Target: 5'-deoxynucleotidase HDDC2 (the sequence may be one domain of it): MADILKFMSLVGKLKSTKRTGWVYRGVKSPESVSDHMYRMAVMSFLLTGREQDTNINRDHCIKLALVHDMAECIVGDITPLDGVSKEEKHKREKQTMEYLTSLVGDEVGKEFMLLWQEYEAQETEEAKFVKDLDRFEMILQAHEYENSEGNSGTGWLQEFFDCTKDKFQHPIVKGWVEQLNKLRGQSKE
Starting binder, a 67-residue minibinder and the first template: SLEEKEAEDIIEYYKARAFLEKLRKGLKFAENDGEYDEWDIDMLKAEIKITERRIRELERRLREYRQ

Backbone model:
Amino acid sequence: MADILKFMSLVGKLKSTKRTGWVYRGVKSPESVSDHMYRMAVMSFLLTGREQDTNINRDHCIKLALVHDMAECIVGDITPLDGVSKEEKHKREKQTMEYLTSLVGDEVGKEFMLLWQEYEAQETEEAKFVKDLDRFEMILQAHEYENSEGNSGTGWLQEFFDCTKDKFQHPIVKGWVEQLNKLRGQSKE
Amino acid sequence: SLEEKEAEDIIEYYKARAFLEKLRKGLKFAENDGEYDEWDIDMLKAEIKITERRIRELERRLREYRQ
């Protein structure tokens, strides 16, 4: 029998699971994993204005955004600073997804597992787009931290923007990156 | 006060030094793992540069307190 309340409680821990990169940097109020996933899901809605990307399903991208980091409710946001190989990280996340999906009905559990696997494989256009959203959300958040607590215009996180400016794939996200960089140039003035 | 600002900068300096060591170890680990992509590697390198610059600024300020 499914244990729905246990599942809800475990996923609810994403609200208090801080994004590890921001924690190590000592950001005063680091975003949670759920904050990150939520903003990515909202960003997925913005495809509606550019329907020329007909091979990308917006609703599917929303699902991918909300599922892709679900395992972090148990294993946390694992980074290279933890000394955990990419292979071991994948193994821990897979085991966690198997456990989480065992707590719900078979149909929805299979859906969660397939979404997680799709994101990990990075083969569909939706998974690739959501990866761009993951990366863009991070630099947008870096910009927001860069301007917190009187640091506006100092460029104290500039190297993040320099090393990522050419690493985005989807035309819509590239456009957002250009707008963000233009905005950052204005605040430096 | 000046004494409070100096104490804060000393704490921040040692925190930044510890973080830099952790970043350098993490970068070496990620490069040796072989499965981390160019994005992950370049982000770690960027974090190292940011932290090194922060340390240089803190060192400058700490020298100024001593004048």
């Amino acid at each position: 029998m499914a244990d729905i309340l246990k599942f809800m409680s475990l996923v609810g821990k994403l609200k208090s699971t801080k994004r590890t990169g921001w924690v190590y940097r000592g950001v005063k109020s680091p975003e949670s994993v759920s904050d990150h996933m939520y903003r990515m899901a909202v960003m997925s809605f913005l495809l509606t204005g550019r329907e020329q990307d007909t091979n990308i399903n917006r609703d599917h991208c929303i699902k991918l955004a909300l599922v892709h980091d679900m395992a972090e409710c148990i294993v946390g946001d694992i980074t290279p600073l933890d000394g955990v190989s990419k292979e071991e990280k994948h193994k821990r996340e897979k085991q966690t997804m198997e456990y989480l999906t065992s707590l719900v009905g078979d149909e929805v559990g299979k859906e969660f597992m397939l979404l997680w696997q799709e994101y990990e494989a990075q083969e569909t256009e939706e998974a690739k787009f959501v990866k761009d959203l993951d990366r863009f959300e991070m630099i947008l958040q870096a910009h927001e931290y860069e301007n917190s607590e009187g640091n506006s215009g100092t460029g104290w996180l500039q190297e993040f923007f320099d090393c990522t400016k050419d690493k985005f794939q989807h035309p819509i996200v590239k456009g957002w990156v250009e707008q963000l960089n233009k905005l950052r140039g204005q605040s430096k003035e | 006060s000046l004494e409070e600002k100096e104490a804060e900068d000393i704490i921040e300096y040692y925190k930044a030094r510890a973080f830099l060591e952790k970043l350098r170890k993490g970068l070496k680990f990620a490069e040796n793992d072989g499965e981390y992509d160019e994005w992950d590697i370049d982000m770690l390198k960027a974090e190292i540069k940011i932290t090194e610059r922060r340390i240089r600024e803190l060192e400058r300020r700490l020298r100024e307190y001593r004048q």
Structures and changes in binding alike were computed here, not measured in an experiment.

When introduced together into the template, the swaps Phe19Trp and Ala46Val were predicted to impair binding to the target. Position 19 lies on the binder's first helix, where Phe19 had rested against the target's Tyr24 and Arg25; Trp19 kept Tyr24 but exchanged Arg25 for Leu81. On the second helix, Val46 held Ala46's contacts with target Glu159 and Phe160 and added Cys163. The added bulk may have fitted poorly, but the two swaps cannot be separated. The template stayed unchanged.

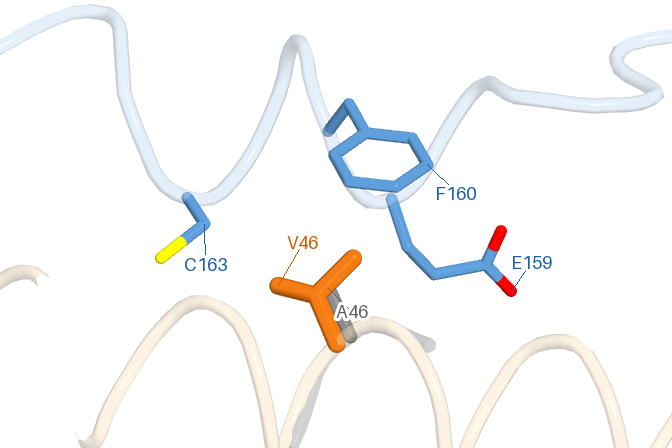
Close-up of Ala46Val, with the old side chain gray, the new one orange and target residues Glu159, Phe160 and Cys163 blue. Each close-up shows one of several predicted models, with close polar atoms joined by dashes; some don't hold up in repeat predictions, and the text doesn't count them.

Record for Phe19Glu with Ile50Leu. Predicted outcome: a large loss of affinity. Glu19 kept only marginal contact with the target's Tyr24 and none with Arg25. Leu50, on the second helix, retained Ile50's neighbors on the target, Leu157, Glu159 and Phe160, and gained Arg25. The likelier weakness is the charged side chain replacing an aromatic one at 19, although the pairing leaves this unproven. Neither swap was carried forward.

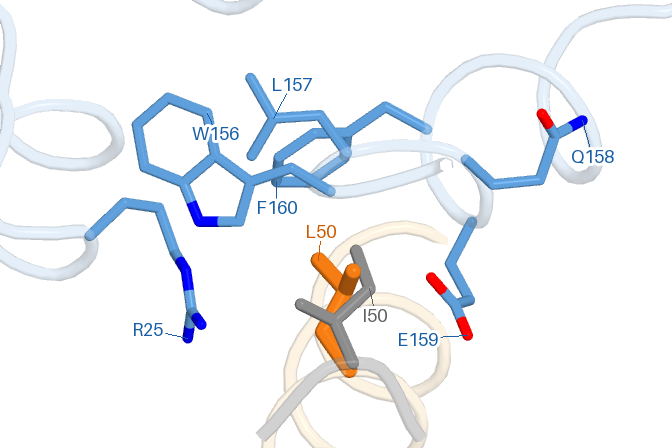
Close-up of Ile50Leu, with target residues including Arg25, Leu157, Glu159 and Phe160.

Curator note — with Met43Leu in place, the binder was predicted to bind the target about the same. Residue 43 sits on the second helix, and Leu43 touched the same target residues as Met43 had, Met138 and Phe160. The exchange of one hydrophobic side chain for another of similar size probably explains the small effect. A salt bridge from binder Asp37 to target Arg135 disappeared without evident cost. The template was retained.

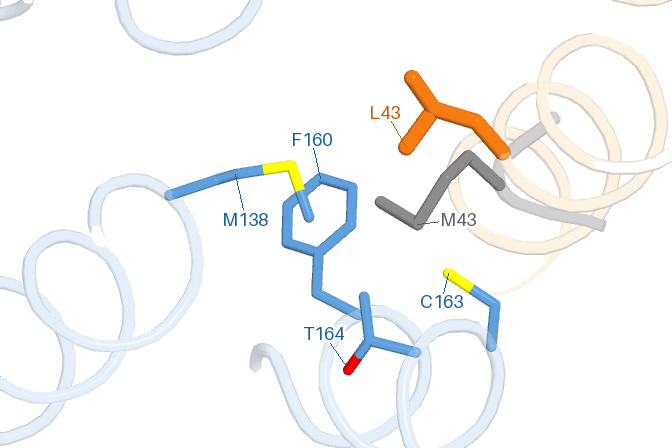
Close-up of Met43Leu, with target residues Met138, Phe160, Cys163 and Thr164.

When introduced together, Asp33Tyr and Asp40Trp were predicted to impair binding to the target severely. In the template, Asp33, near the end of the first helix, lay against target Ser85, while Asp40, early in the second, made only slight contact with target Lys86. The variant's complex could not be modelled with confidence, so its new contacts cannot be read. Two large aromatics replacing two acids near a lysine may have been unfavorable, but neither swap can be blamed individually. The template stood.

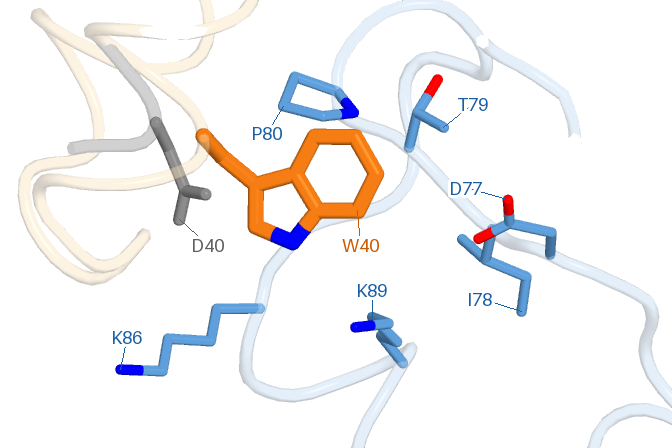
Close-up of Asp40Trp, with target residues including Pro80, Lys86 and Lys89.

Record for Phe19Tyr, Tyr36Ala and Ile50Phe, made together. Predicted outcome: a large loss of affinity. Tyr36, in the loop between the binder's helices, had covered target Pro80 and Lys86 and hydrogen-bonded to the backbone of Val84. Alanine has no side chain able to do either. Again the modelled arrangement was too uncertain to show what replaced the old contacts, and the loss cannot be divided among the three swaps. None was kept.

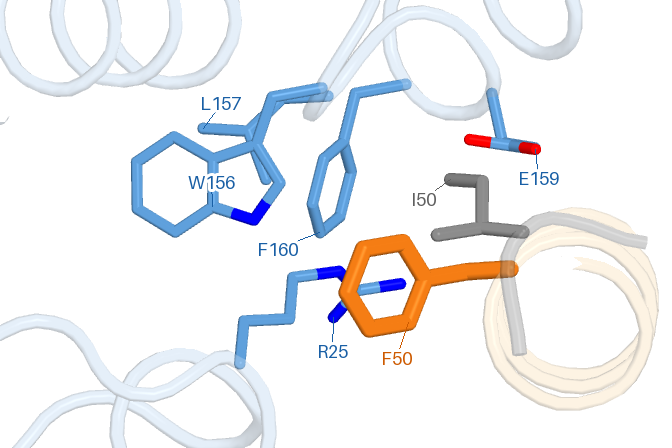
Close-up of Ile50Phe, with target residues Arg25, Trp156, Leu157, Glu159 and Phe160.

Curator note — with Ala16His and Lys22Phe in place, the binder was predicted to bind the target better. Both positions are on the first helix. Residue 16 had no steady contact with the target before or after. Lys22 had lain against target Leu81; Phe22 kept that contact and added Tyr24, a plausible benefit of a larger hydrophobic surface. The improvement still belongs to the pair, as neither swap was tried alone. Both entered the new template.

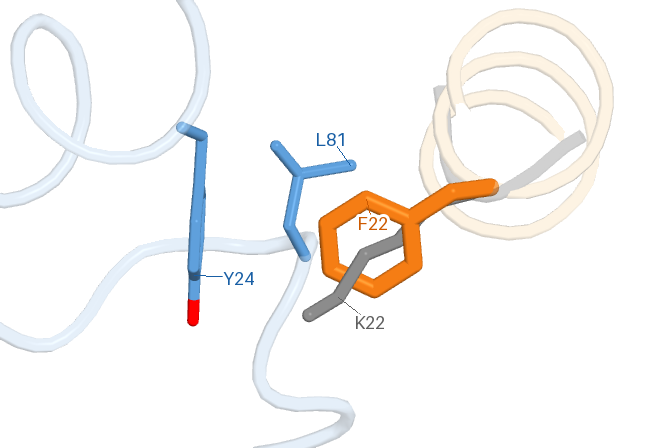
Close-up of Lys22Phe, with target residues Tyr24 and Leu81.

When introduced into this updated template, Tyr36Gln and Thr51Arg were together predicted to impair binding to the target. Gln36 kept contact with target Pro80 but lost Ser85, Lys86 and the hydrogen bond to the backbone of Val84. On the second helix, Thr51 had hydrogen-bonded to target Arg25; Arg51 only grazed it, and like charges would be expected to repel. Either swap could have contributed. The template was not altered.

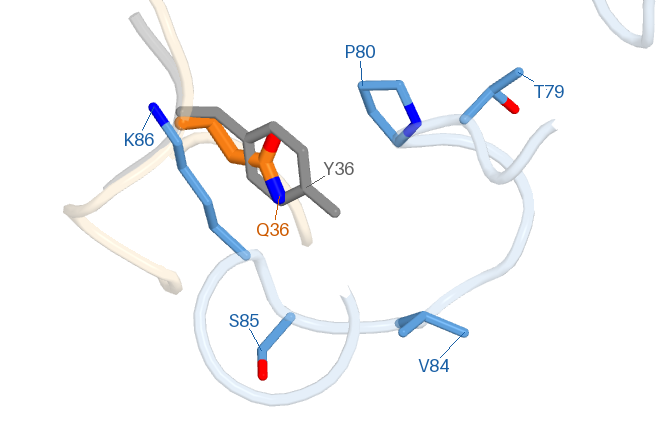
Close-up of Tyr36Gln, with target residues Thr79, Pro80, Val84, Ser85 and Lys86.

Record for Phe22Lys, Met43Leu and Arg53Lys, made together. Predicted outcome: a gain of affinity. Lys22, the original residue restored, kept target Leu81 and hydrogen-bonded to Tyr24. Leu43 repeated the contacts of Met43. On the second helix, Lys53 preserved the salt bridge to target Glu159 and the hydrogen bond to the backbone of Gly155, but not the one to Trp156. The contacts do not show which swap helped. All three were carried forward, alongside His16.

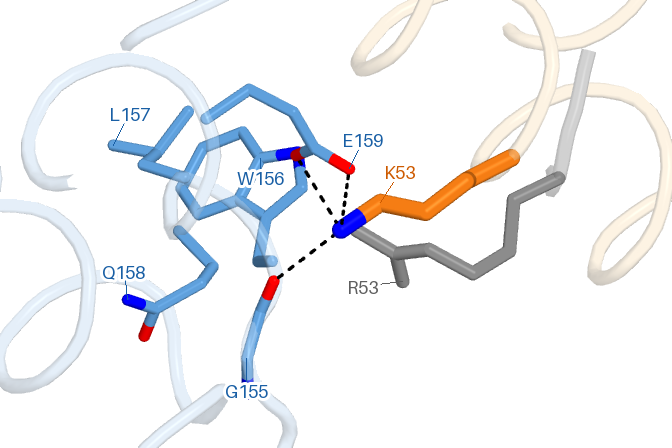
Close-up of Arg53Lys, with target residues including Gly155, Trp156 and Glu159.

Curator note — with Phe29Glu in place, the binder was predicted to bind the target worse. Phe29, on the first helix, had nestled against target residues Pro80, Gly83, Val84 and Ser85. Glu29 made no steady contact with any of them. As the only swap in this variant, it carries the loss itself, and the probable reason is that a charged side chain cannot replace an aromatic one on this largely nonpolar surface. Phe29 was kept.

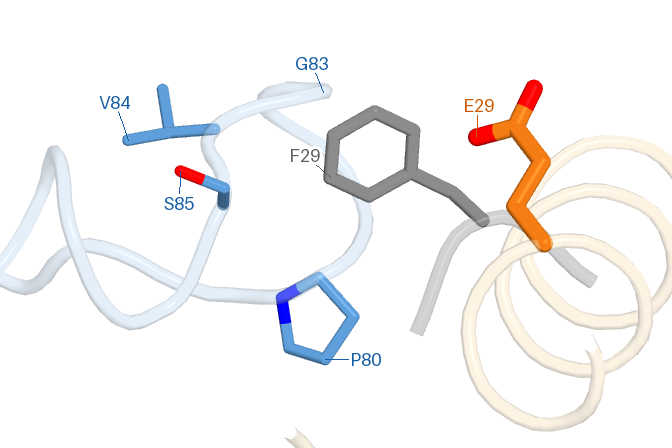
Close-up of Phe29Glu, with target residues Pro80, Gly83, Val84 and Ser85.

When introduced into the template, Glu35Asp was predicted to have almost no effect on binding to the target. Glu35, in the loop, had lain along target Lys86; the shorter Asp35 scarcely reached it. Binder Asp37 gained a salt bridge to the same lysine, which may have compensated. The template kept Glu35.

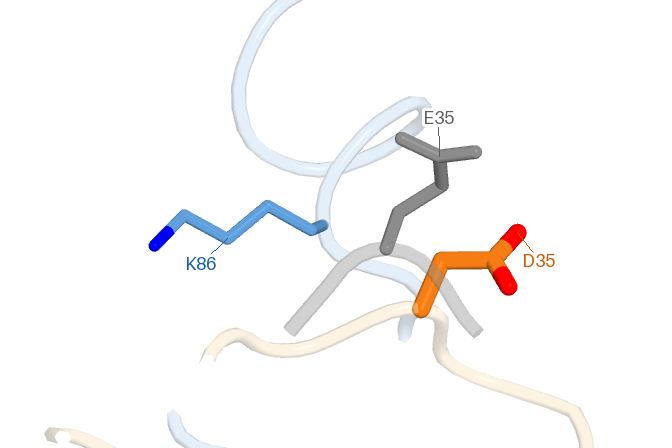
Close-up of Glu35Asp, with target residue Lys86.

Record for Phe19Ile. Predicted outcome: a gain of affinity. On the first helix, Ile19 kept Phe19's contact with target Tyr24 but gave up Arg25, and binder Lys22 lost its hydrogen bond to Tyr24. The contacts therefore do not account for the improvement. A compact, purely hydrophobic side chain may simply suit this spot better than a bulky or charged one. The swap was made alone, so the gain is its own, and Ile19 joined the template.

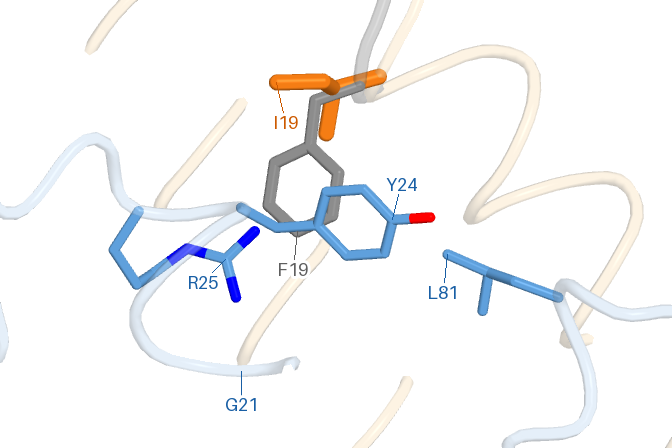
Close-up of Phe19Ile, with target residues Gly21, Tyr24, Arg25 and Leu81.

Curator note — with Glu35Gln in place, the binder was predicted to bind the target about the same. Gln35 is close to glutamate in size but uncharged, and it kept the contact with target Lys86. Together with the earlier aspartate variant, this suggests that neither the charge nor the full length of Glu35 matters much. The template was left as it was.

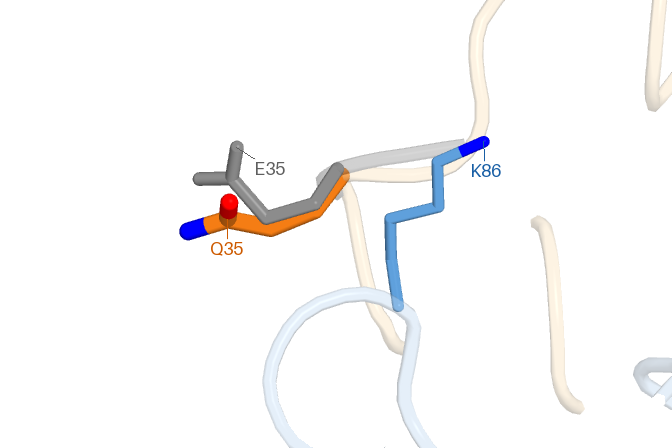
Close-up of Glu35Gln, with target residue Lys86.

When introduced together, Tyr36Gln and Leu44Val were predicted to impair binding to the target. Gln36 made only faint contact with target Pro80, Val84, Ser85 and Lys86, and the hydrogen bond to the backbone of Val84 was gone. Val44, on the second helix, still met Pro80 as Leu44 had. Loss of the aromatic ring at 36 is the more likely cause, though not an isolated one. Neither swap was adopted.

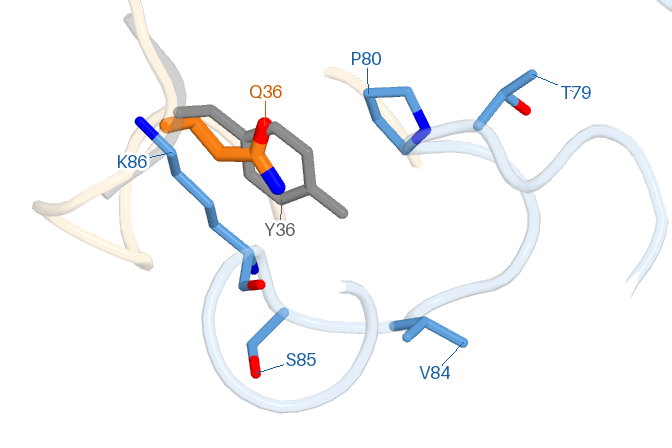
Close-up of Tyr36Gln, with target residues Thr79, Pro80, Val84, Ser85 and Lys86.

Record for Tyr36Trp. Predicted outcome: little or no change in affinity. Trp36 retained all of Tyr36's contacts, including the hydrogen bond to the backbone of target Val84, and reached Thr79 and Lys89 as well. Binder Asp33, however, lost a hydrogen bond to the backbone of Lys86, which may have offset the extra surface. Tyr36 remained in the template.

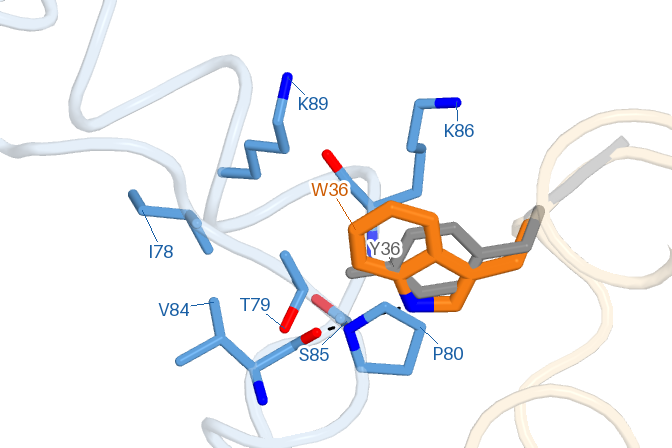
Close-up of Tyr36Trp, with target residues including Thr79, Pro80, Val84, Lys86 and Lys89.

Curator note — with Glu38Asp in place, the binder was predicted to bind the target about the same. Glu38, at the start of the second helix, had only weak contact with target Lys167, and the shorter Asp38 had none that was steady. With so little contact to lose, a small effect is unsurprising. Glu38 was kept.

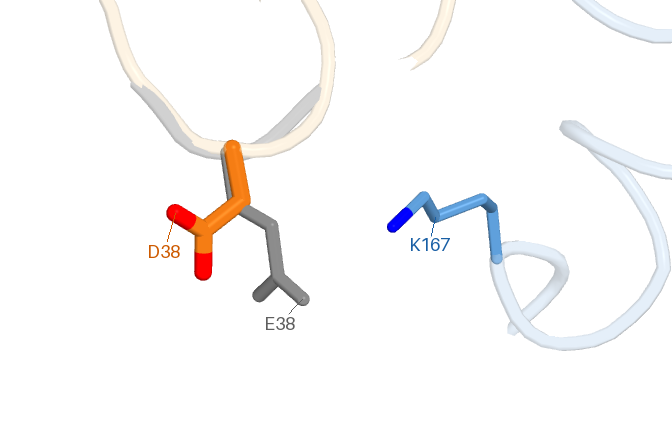
Close-up of Glu38Asp, with target residue Lys167.

When introduced into the template, Thr51Tyr was predicted to impair binding to the target severely. The hydrogen bond from Thr51 to target Arg25 gave way to one from Tyr51 to the backbone of Tyr24. Binder Asp37 regained its salt bridge to Arg135, yet the variant still fared far worse. Tyrosine's much greater size is the probable problem. Thr51 stayed.

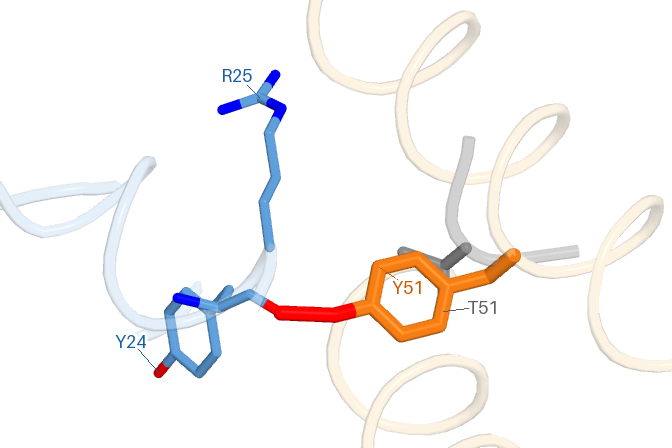
Close-up of Thr51Tyr, with target residues Tyr24 and Arg25.

The best design overall was therefore the template carrying Ala16His, Phe19Ile, Met43Leu and Arg53Lys, with Lys22 as at the start. It was predicted to bind far better than the starting binder.
Final design: SLEEKEAEDIIEYYKHRAILEKLRKGLKFAENDGEYDEWDIDLLKAEIKITEKRIRELERRLREYRQ

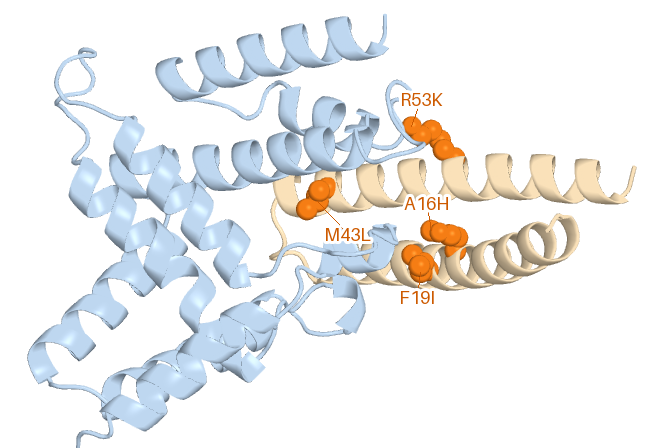
The whole final complex, with the target pale blue, the binder pale orange and the side chains that differ from the start shown as orange spheres.

The predictions favor a binder that presents two aromatic side chains to the target's Pro80 to Lys86 stretch: Phe29, where glutamate alone was costly, and residue 36, where tyrosine and tryptophan served equally and glutamine or alanine appeared only in losing combinations. Position 19, facing Tyr24, favored compact isoleucine over phenylalanine; tryptophan, tyrosine and glutamate there also accompanied losses, always with other swaps. Position 43, against Met138 and Phe160, accepted leucine or methionine. Position 51, near Arg25, called for small threonine, and tyrosine there should be avoided. Ile50, beside Leu157 and Phe160, is best left alone, though its leucine and phenylalanine variants were never tested singly. The same caution covers Asp33 and Asp40 near Lys86. Lysine at 53 kept the salt bridge to Glu159, but its own share of the gain is unknown, as is the better choice at 22. Positions 35 and 38 tolerated conservative changes and offer little leverage. Trp39, which spans Arg135, Met138, Cys163, Thr164 and Lys167, was never varied, so its importance is inferred from contacts alone.